# Reading a nanobody interface with a rhodanese-like protein, mutation by mutation

The target, a rhodanese-like domain-containing protein from Marivivens: MFQMLRSAMTPAAPANRVTVQDAIAKSKTDEVVVIDVRDISEIKASGMAEGAVHVPLATLQMKANPSSPECLDVFKSGKPVAVYCAAGGRAGMAVQALQGFGYDAHNIGGFGHWAQAGGPVRR

The starting binder, a nanobody: QVQLQESGGGLVQPGGSLRLSCAASGSISKYNQMGWYRQAPGKQREPVAISLGVFTTKYAEPVKGRFTISRDNAQNKVYLQMNSLKPEDTAVYYCWLFIQKTGTESWGQGTQVTVSS

This is the structural model for those sequences.
Amino acid sequence: MFQMLRSAMTPAAPANRVTVQDAIAKSKTDEVVVIDVRDISEIKASGMAEGAVHVPLATLQMKANPSSPECLDVFKSGKPVAVYCAAGGRAGMAVQALQGFGYDAHNIGGFGHWAQAGGPVRR
Amino acid sequence: QVQLQESGGGLVQPGGSLRLSCAASGSISKYNQMGWYRQAPGKQREPVAISLGVFTTKYAEPVKGRFTISRDNAQNKVYLQMNSLKPEDTAVYYCWLFIQKTGTESWGQGTQVTVSS
């Protein structure tokens, strides 16, 4: 059984957190899954990280749950998951949900931080 | 099919240390989850230490600070360093592998750890 790392299990230390710089570098080598949890209107206004998968926060429970038939294949690789939104708040909620499903998920802040750090963008 | 083989169990006094090893045969990825479960007599099998792949490791609360999981992905091995052992740690310890792409679990046959009191 894919055991969700039950709430009784805790991380050893936060020393292994994926930063936005790490996510940019690892995205170029296909070593991370980057998730944009903003609404489609925000993406139409600003574009999004090149190579990222759009999963609005409201759909995350269905599209990232390993037991759901709607679970996207991108989540099944086991790669670390780097999540951003507009400013980081929604990404934090998404990371909590993803960690509850057993993913190695990390909050990399907002789209602006991705872009300012030199992350590639598509429109 | 991946097969897992544990080693390193045995009898140890309270406060002592043991290092468990698990070798995987077959094709696995550094992104696959690996770790250790244990089953004490009369109890259900429970997770002890899990590597989620590259960045994150998790521990059951009773072992945190005393046990350390590590991986050697080049040799397809996972280890459990167990320090400050207590009689409550007495159990059969099982190596565990989860392959996310196929949803497949694999288990070793187990190695006995006995902490005498």

Numbering is sequential along each chain, with no antibody scheme applied. All structures and binding outcomes here are computed, not measured.

The binder's CDR2 lies along the target's Met9 to Ala12 loop and the strand region around Asp104. CDR1 reaches target Glu31 and Gly78 to Pro80, while CDR3 meets target Phe2 and Lys76. Each variant is built on and compared with the reference, the best design so far, initially the starting nanobody.

## F98M

Binder Phe98, in CDR3, rests against target Phe2. If F98M is introduced, binding is predicted to weaken sharply. No reliable pose emerges, perhaps because flexible methionine substitutes poorly for a flat ring.

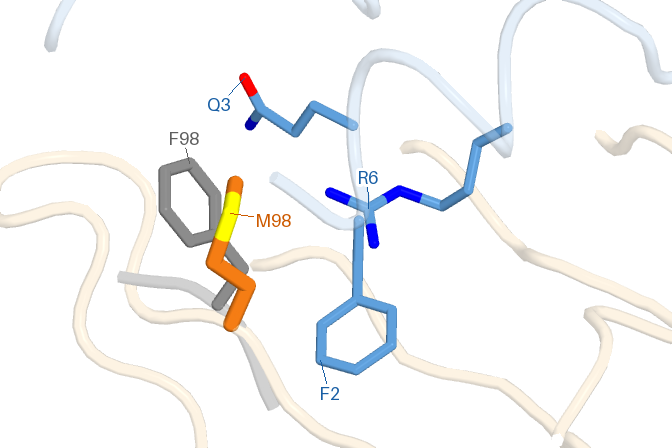
F98M near target Phe2, Gln3 and Arg6, with the old side chain gray, the new one orange and target residues blue. Dashes in these pictures mark polar contacts in a single prediction; only those that persist from model to model count as bonds in the text.

## L52P

Binder Leu52, in CDR2, touches target Asp104. Against the reference, the L52P variant is predicted to bind far more weakly. Its placement is uncertain; proline removes a backbone NH and may distort the loop.

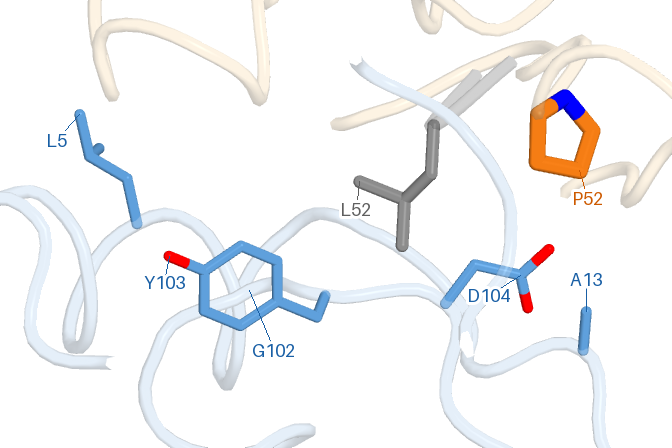
L52P near target Gly102, Tyr103 and Asp104.

## I50P

Binder Ile50, at the start of CDR2, contacts target Met9. The predicted affinity with I50P trails the reference's by a wide margin. The complex cannot be modelled reliably, plausibly because proline disrupts the strand supporting CDR2.

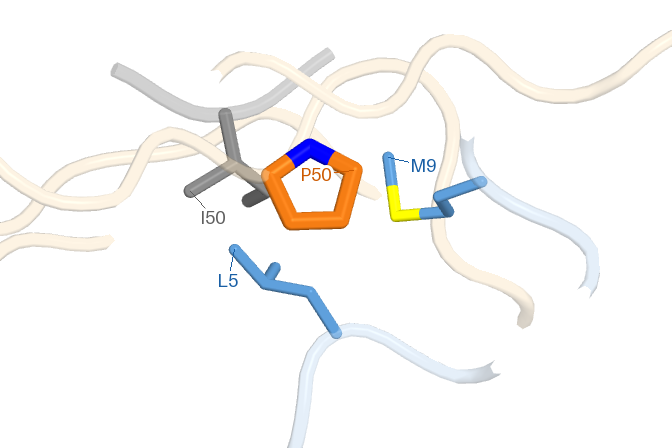
I50P laid onto the reference pose, near target Leu5 and Met9.

## E105Y

Binder Glu105, in CDR3, only grazes target Met1 and Phe2. With E105Y, binding is expected to weaken greatly. No convincing pose remains, and such faint original contacts do not explain why.

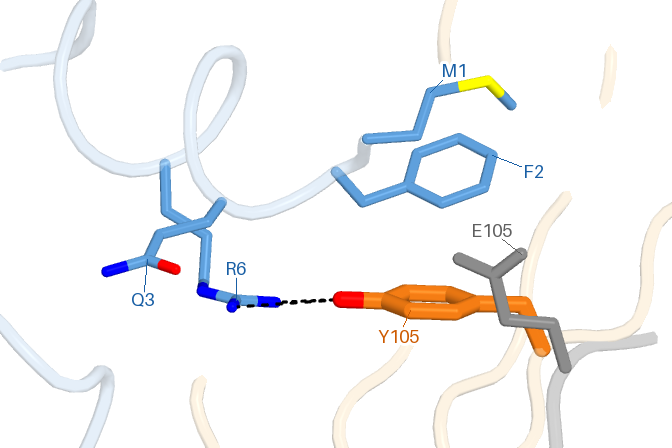
E105Y near target Met1, Phe2 and Arg6.

## I50S/T57I/K58W

In CDR2, binder Ile50 touches target Met9, Thr57 shares a backbone hydrogen bond with target Ala12, and Lys58 lies against target Met9 and Thr10. This variant is predicted to bind much more weakly than the reference. Its pose is unresolved. Serine may leave a gap or tryptophan crowd the loop, but neither is tested alone.

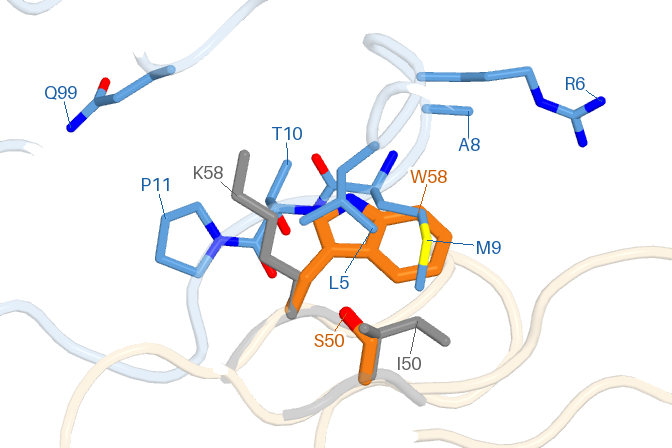
K58W and I50S laid onto the reference pose, near target Met9, Thr10 and Pro11.

## Y31F/F55Y/F98Y

Binder Tyr31 covers target Gly78 to Pro80, and Phe98 meets target Phe2. Binder Phe55 sits among target Val18, Lys26, Pro80 and His106, its backbone bonded to Asp104. The variant's computed affinity falls far below the reference's. Each mutation merely adds or removes a hydroxyl, yet no dependable pose survives, and the cause cannot be assigned.

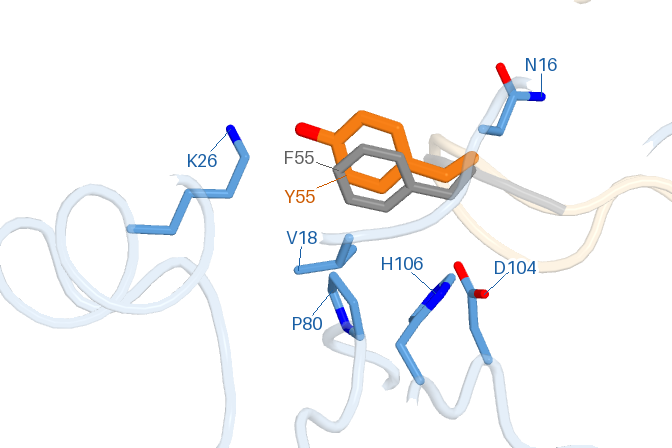
F55Y laid onto the reference pose, near target Val18, Lys26 and His106.

## T57I/K58M/Q100M

Binder Thr57 and Lys58 follow the target's Met9 to Ala12 loop, while Gln100, in CDR3, touches target Gly78. If these three mutations are introduced, binding is predicted to improve, and the variant becomes the reference.

Ile57 keeps the backbone bond and adds packing against target Ala12. Met58 extends its contact to target Pro11, and Met100 reaches target Phe2, Lys76 and Tyr103. Binder Val54 also gains contact with target Pro80 and a backbone bond to Asp104. Nonpolar side chains probably suit these surfaces, though the credit belongs to the set.

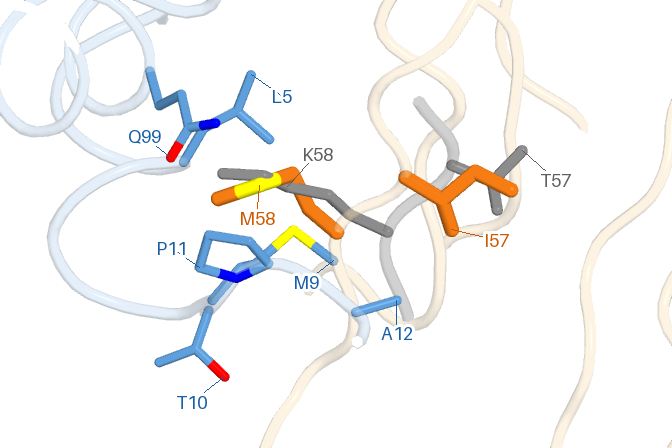
K58M and T57I along target Met9, Thr10, Pro11 and Ala12.

## L52F/F55V/F98A

Binder Leu52 now lies against target Gly102 and Tyr103, Phe55 occupies the pocket by target Val18, and Phe98 touches target Phe2. Compared with the reference, this variant is predicted to bind far more weakly. It has no trustworthy pose; two lost rings and added bulk at 52 could each contribute.

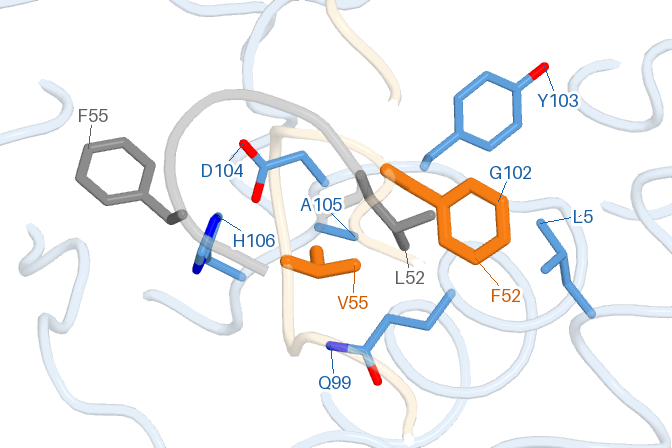
F55V and L52F laid onto the reference pose, near target Gly102, Asp104 and His106.

## L52G/K101E/E105K

Binder Leu52 meets target Gly102 and Tyr103, Lys101 bonds backbone to backbone with target Lys76, and Glu105 touches target Met1. The expected affinity trails the reference's badly. With no settled pose, the loss of leucine's packing cannot be separated from the two charge reversals.

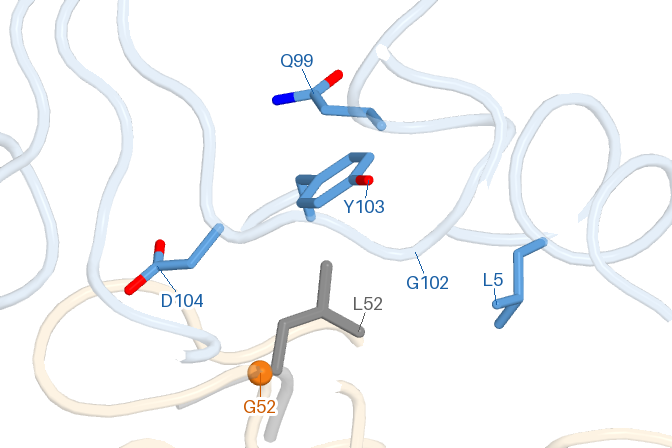
L52G near target Gly102, Tyr103 and Asp104.

## Q33R/F55H/F98I

Binder Gln33, in CDR1, hydrogen-bonds to the backbone of target Gly102; Phe55 fills its pocket and Phe98 meets target Phe2. With these mutations, binding is predicted to weaken greatly.

Arg33 keeps the Gly102 bond and Ile98 still touches Phe2. His55 bonds to the backbone of target Asn16 but leaves Lys26, while binder Val54 loses target Pro80 and Met100 loses target Lys76. Those losses may matter, but with gains elsewhere the contacts do not explain so large a drop.

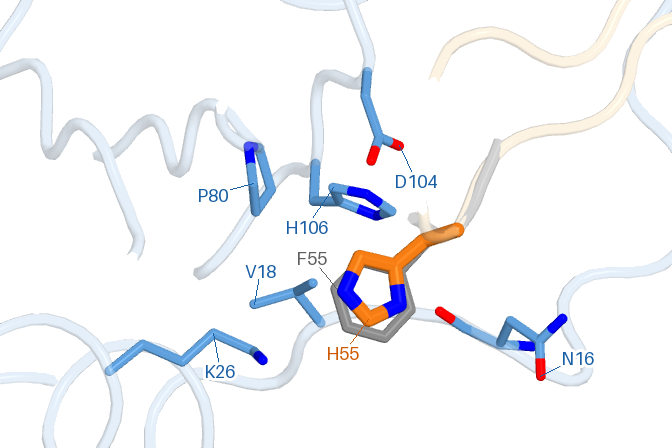
F55H near target Asn16, Val18, Lys26 and His106.

## I50Q

Binder Ile50 contacts target Met9. Set against the reference, the I50Q variant is predicted to bind tighter, and it is carried forward.

Gln50 retains Met9 and adds a hydrogen bond to target Arg6. Binder Pro47 gains target Leu5, while Phe98 and Met100 lose target Phe2. Glutamine probably succeeds by combining enough length for packing with a polar tip, a pairing that isoleucine, proline and serine lack.

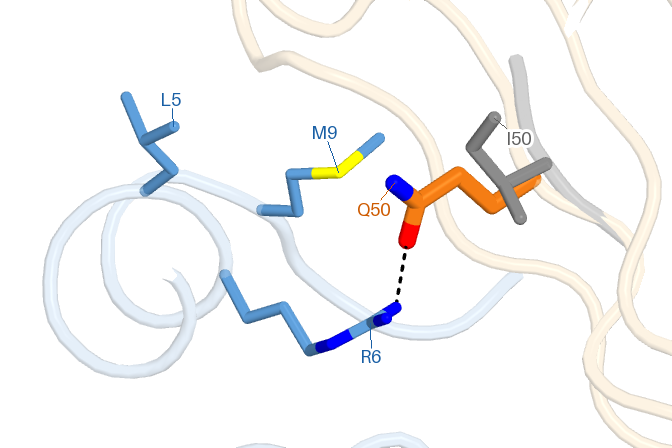
I50Q near target Leu5, Arg6 and Met9.

## Y59F

Binder Tyr59, in CDR2, lies against target Ala12 and shares a backbone hydrogen bond with Thr10. The predicted affinity with Y59F roughly equals the reference's, so Tyr59 stays. Phenylalanine preserves both interactions, suggesting that the hydroxyl contributes little.

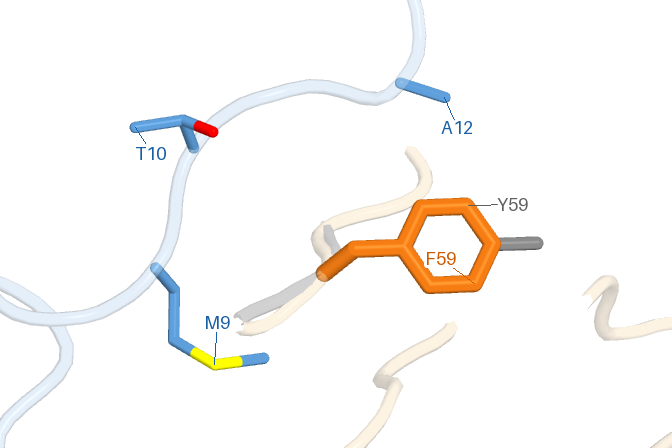
Y59F near target Thr10 and Ala12.

## F55Y

Binder Phe55 contacts target Val18, Lys26, Pro80, Asp104 and His106. If F55Y is introduced alone, binding is predicted to improve, giving a new reference.

Tyr55 keeps those contacts, reaches target Asn16 and hydrogen-bonds to Lys26, presumably through its hydroxyl. The earlier setback with Y31F/F55Y/F98Y therefore probably reflects the accompanying mutations or the different background.

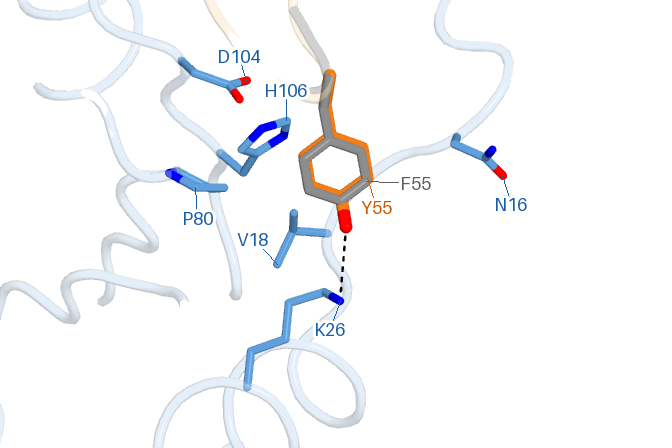
F55Y near target Asn16, Val18, Lys26 and His106.

## G53R/V54I/M100I

Binder Gly53 barely reaches target Asp104, Val54 touches target Pro80 and bonds to Asp104 through its backbone, and Met100 contacts target Lys76 and Tyr103. This variant is expected to bind far more weakly than the reference. No firm pose is found; crowding in CDR2 or isoleucine's shorter reach at 100 could be responsible.

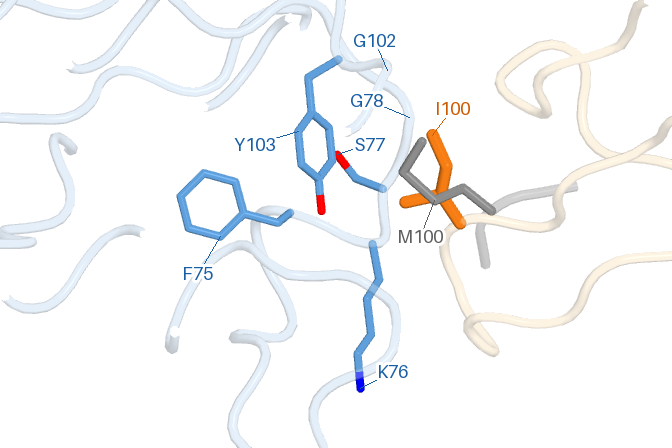
M100I near target Lys76, Gly78 and Tyr103.

## G53Y

Binder Gly53 makes only glancing contact with target Asp104. The computed affinity with G53Y falls well short of the reference's. The pose is again uncertain. Together with the arginine variant, this suggests the loop needs glycine's small size or backbone freedom.

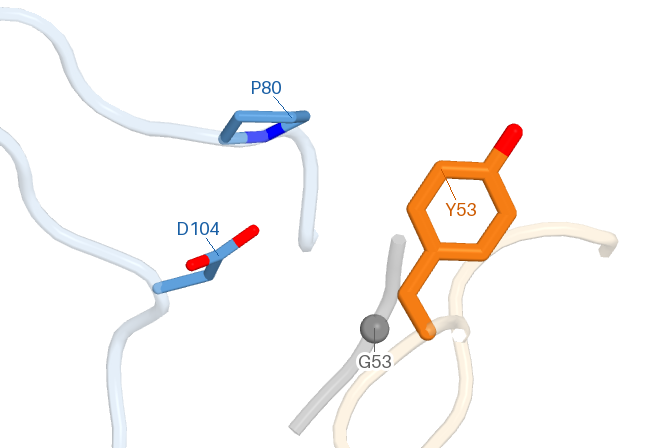
G53Y near target Pro80 and Asp104.

## Y59Q

Binder Tyr59 runs alongside target Thr10 and Ala12. With Y59Q, binding is predicted to weaken sharply. No credible pose results. Since phenylalanine is tolerated, the ring probably matters, whether for packing on Ala12 or for steadying the binder's backbone.

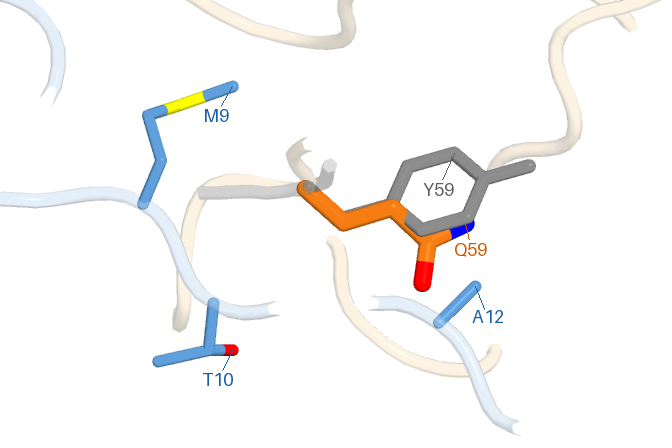
Y59Q laid onto the reference pose, near target Thr10 and Ala12.

## Y55G

Binder Tyr55 fills the pocket between target Val18, Pro80 and His106 and bonds to Lys26. Beside the reference, the Y55G variant is predicted to bind far more weakly. It cannot be placed with confidence, likely because glycine empties the pocket and loosens the loop.

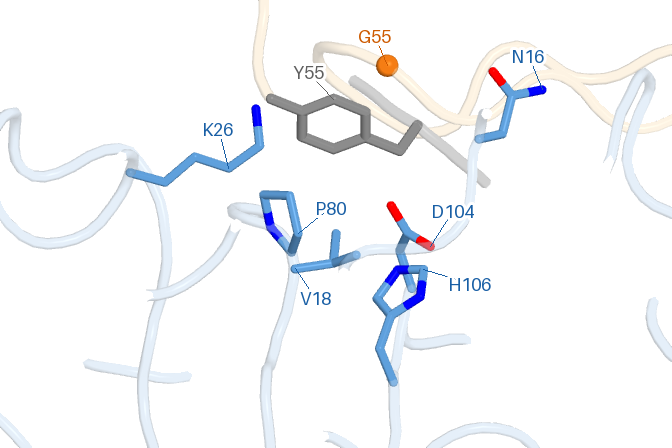
Y55G near target Val18, Lys26, Pro80 and His106.

## W96L

Binder Trp96, at the base of CDR3, just brushes target Arg6. The predicted affinity with W96L trails the reference's.

Binder Leu96, Tyr37 and Glu105 all pick up target Phe2, but Gln50 loses its bond to target Arg6 and Tyr55 its packing on target Lys26. Tryptophan may thus support its neighbours' interactions despite touching little itself.

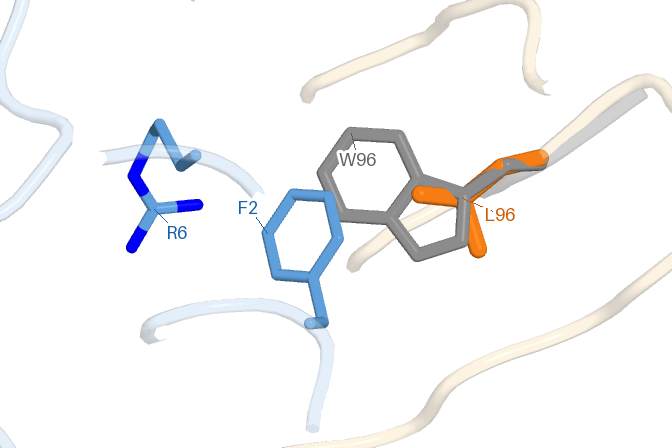
W96L near target Phe2 and Arg6.

## The final design

The best design carries I50Q/F55Y/T57I/K58M/Q100M. It is predicted to bind far better than the starting nanobody, with a confidently modelled interface.

Its sequence: QVQLQESGGGLVQPGGSLRLSCAASGSISKYNQMGWYRQAPGKQREPVAQSLGVYTIMYAEPVKGRFTISRDNAQNKVYLQMNSLKPEDTAVYYCWLFIMKTGTESWGQGTQVTVSS

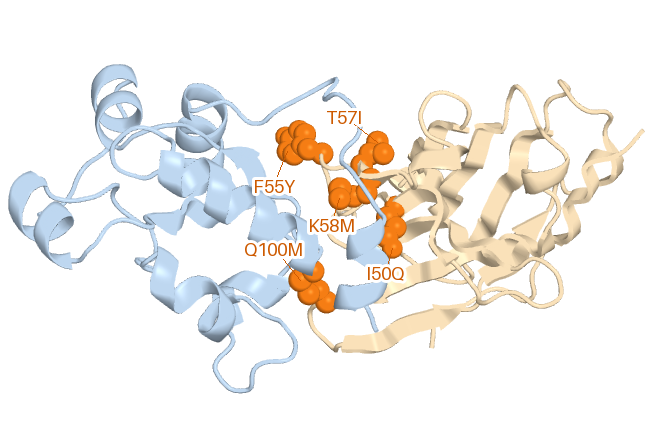
The whole final complex, with the target pale blue, the binder pale orange and side chains that differ from the start as orange spheres.

## What this target wants from a binder

The predictions favor an interface built around CDR2. Binder position 55 wants a large aromatic, preferably tyrosine, to fill the pocket by target Val18 and bond to Lys26. Position 50 favors glutamine, spanning target Met9 and Arg6, and position 59 needs a ring, either tyrosine or phenylalanine. Nonpolar Ile57, Met58 and Met100 are favored as a group.

Backbone hydrogen bonds tie binder residues 54 to 56 to target Asp104, 57 and 59 to the target's Thr10 to Ala12 loop, and 101 to target Lys76. In CDR1, Lys30 forms a salt bridge with target Glu31, Tyr31 covers target Gly78 to Pro80, and Gln33 bonds to target Arg6 and Gly102, though none is tested alone.

The predictions argue against proline at 50 or 52, bulk at 53, and removing the ring at 55 or 59. They also favor keeping Leu52, Trp96, Phe98 and Glu105: a residue that makes little contact with the target can still be costly to replace.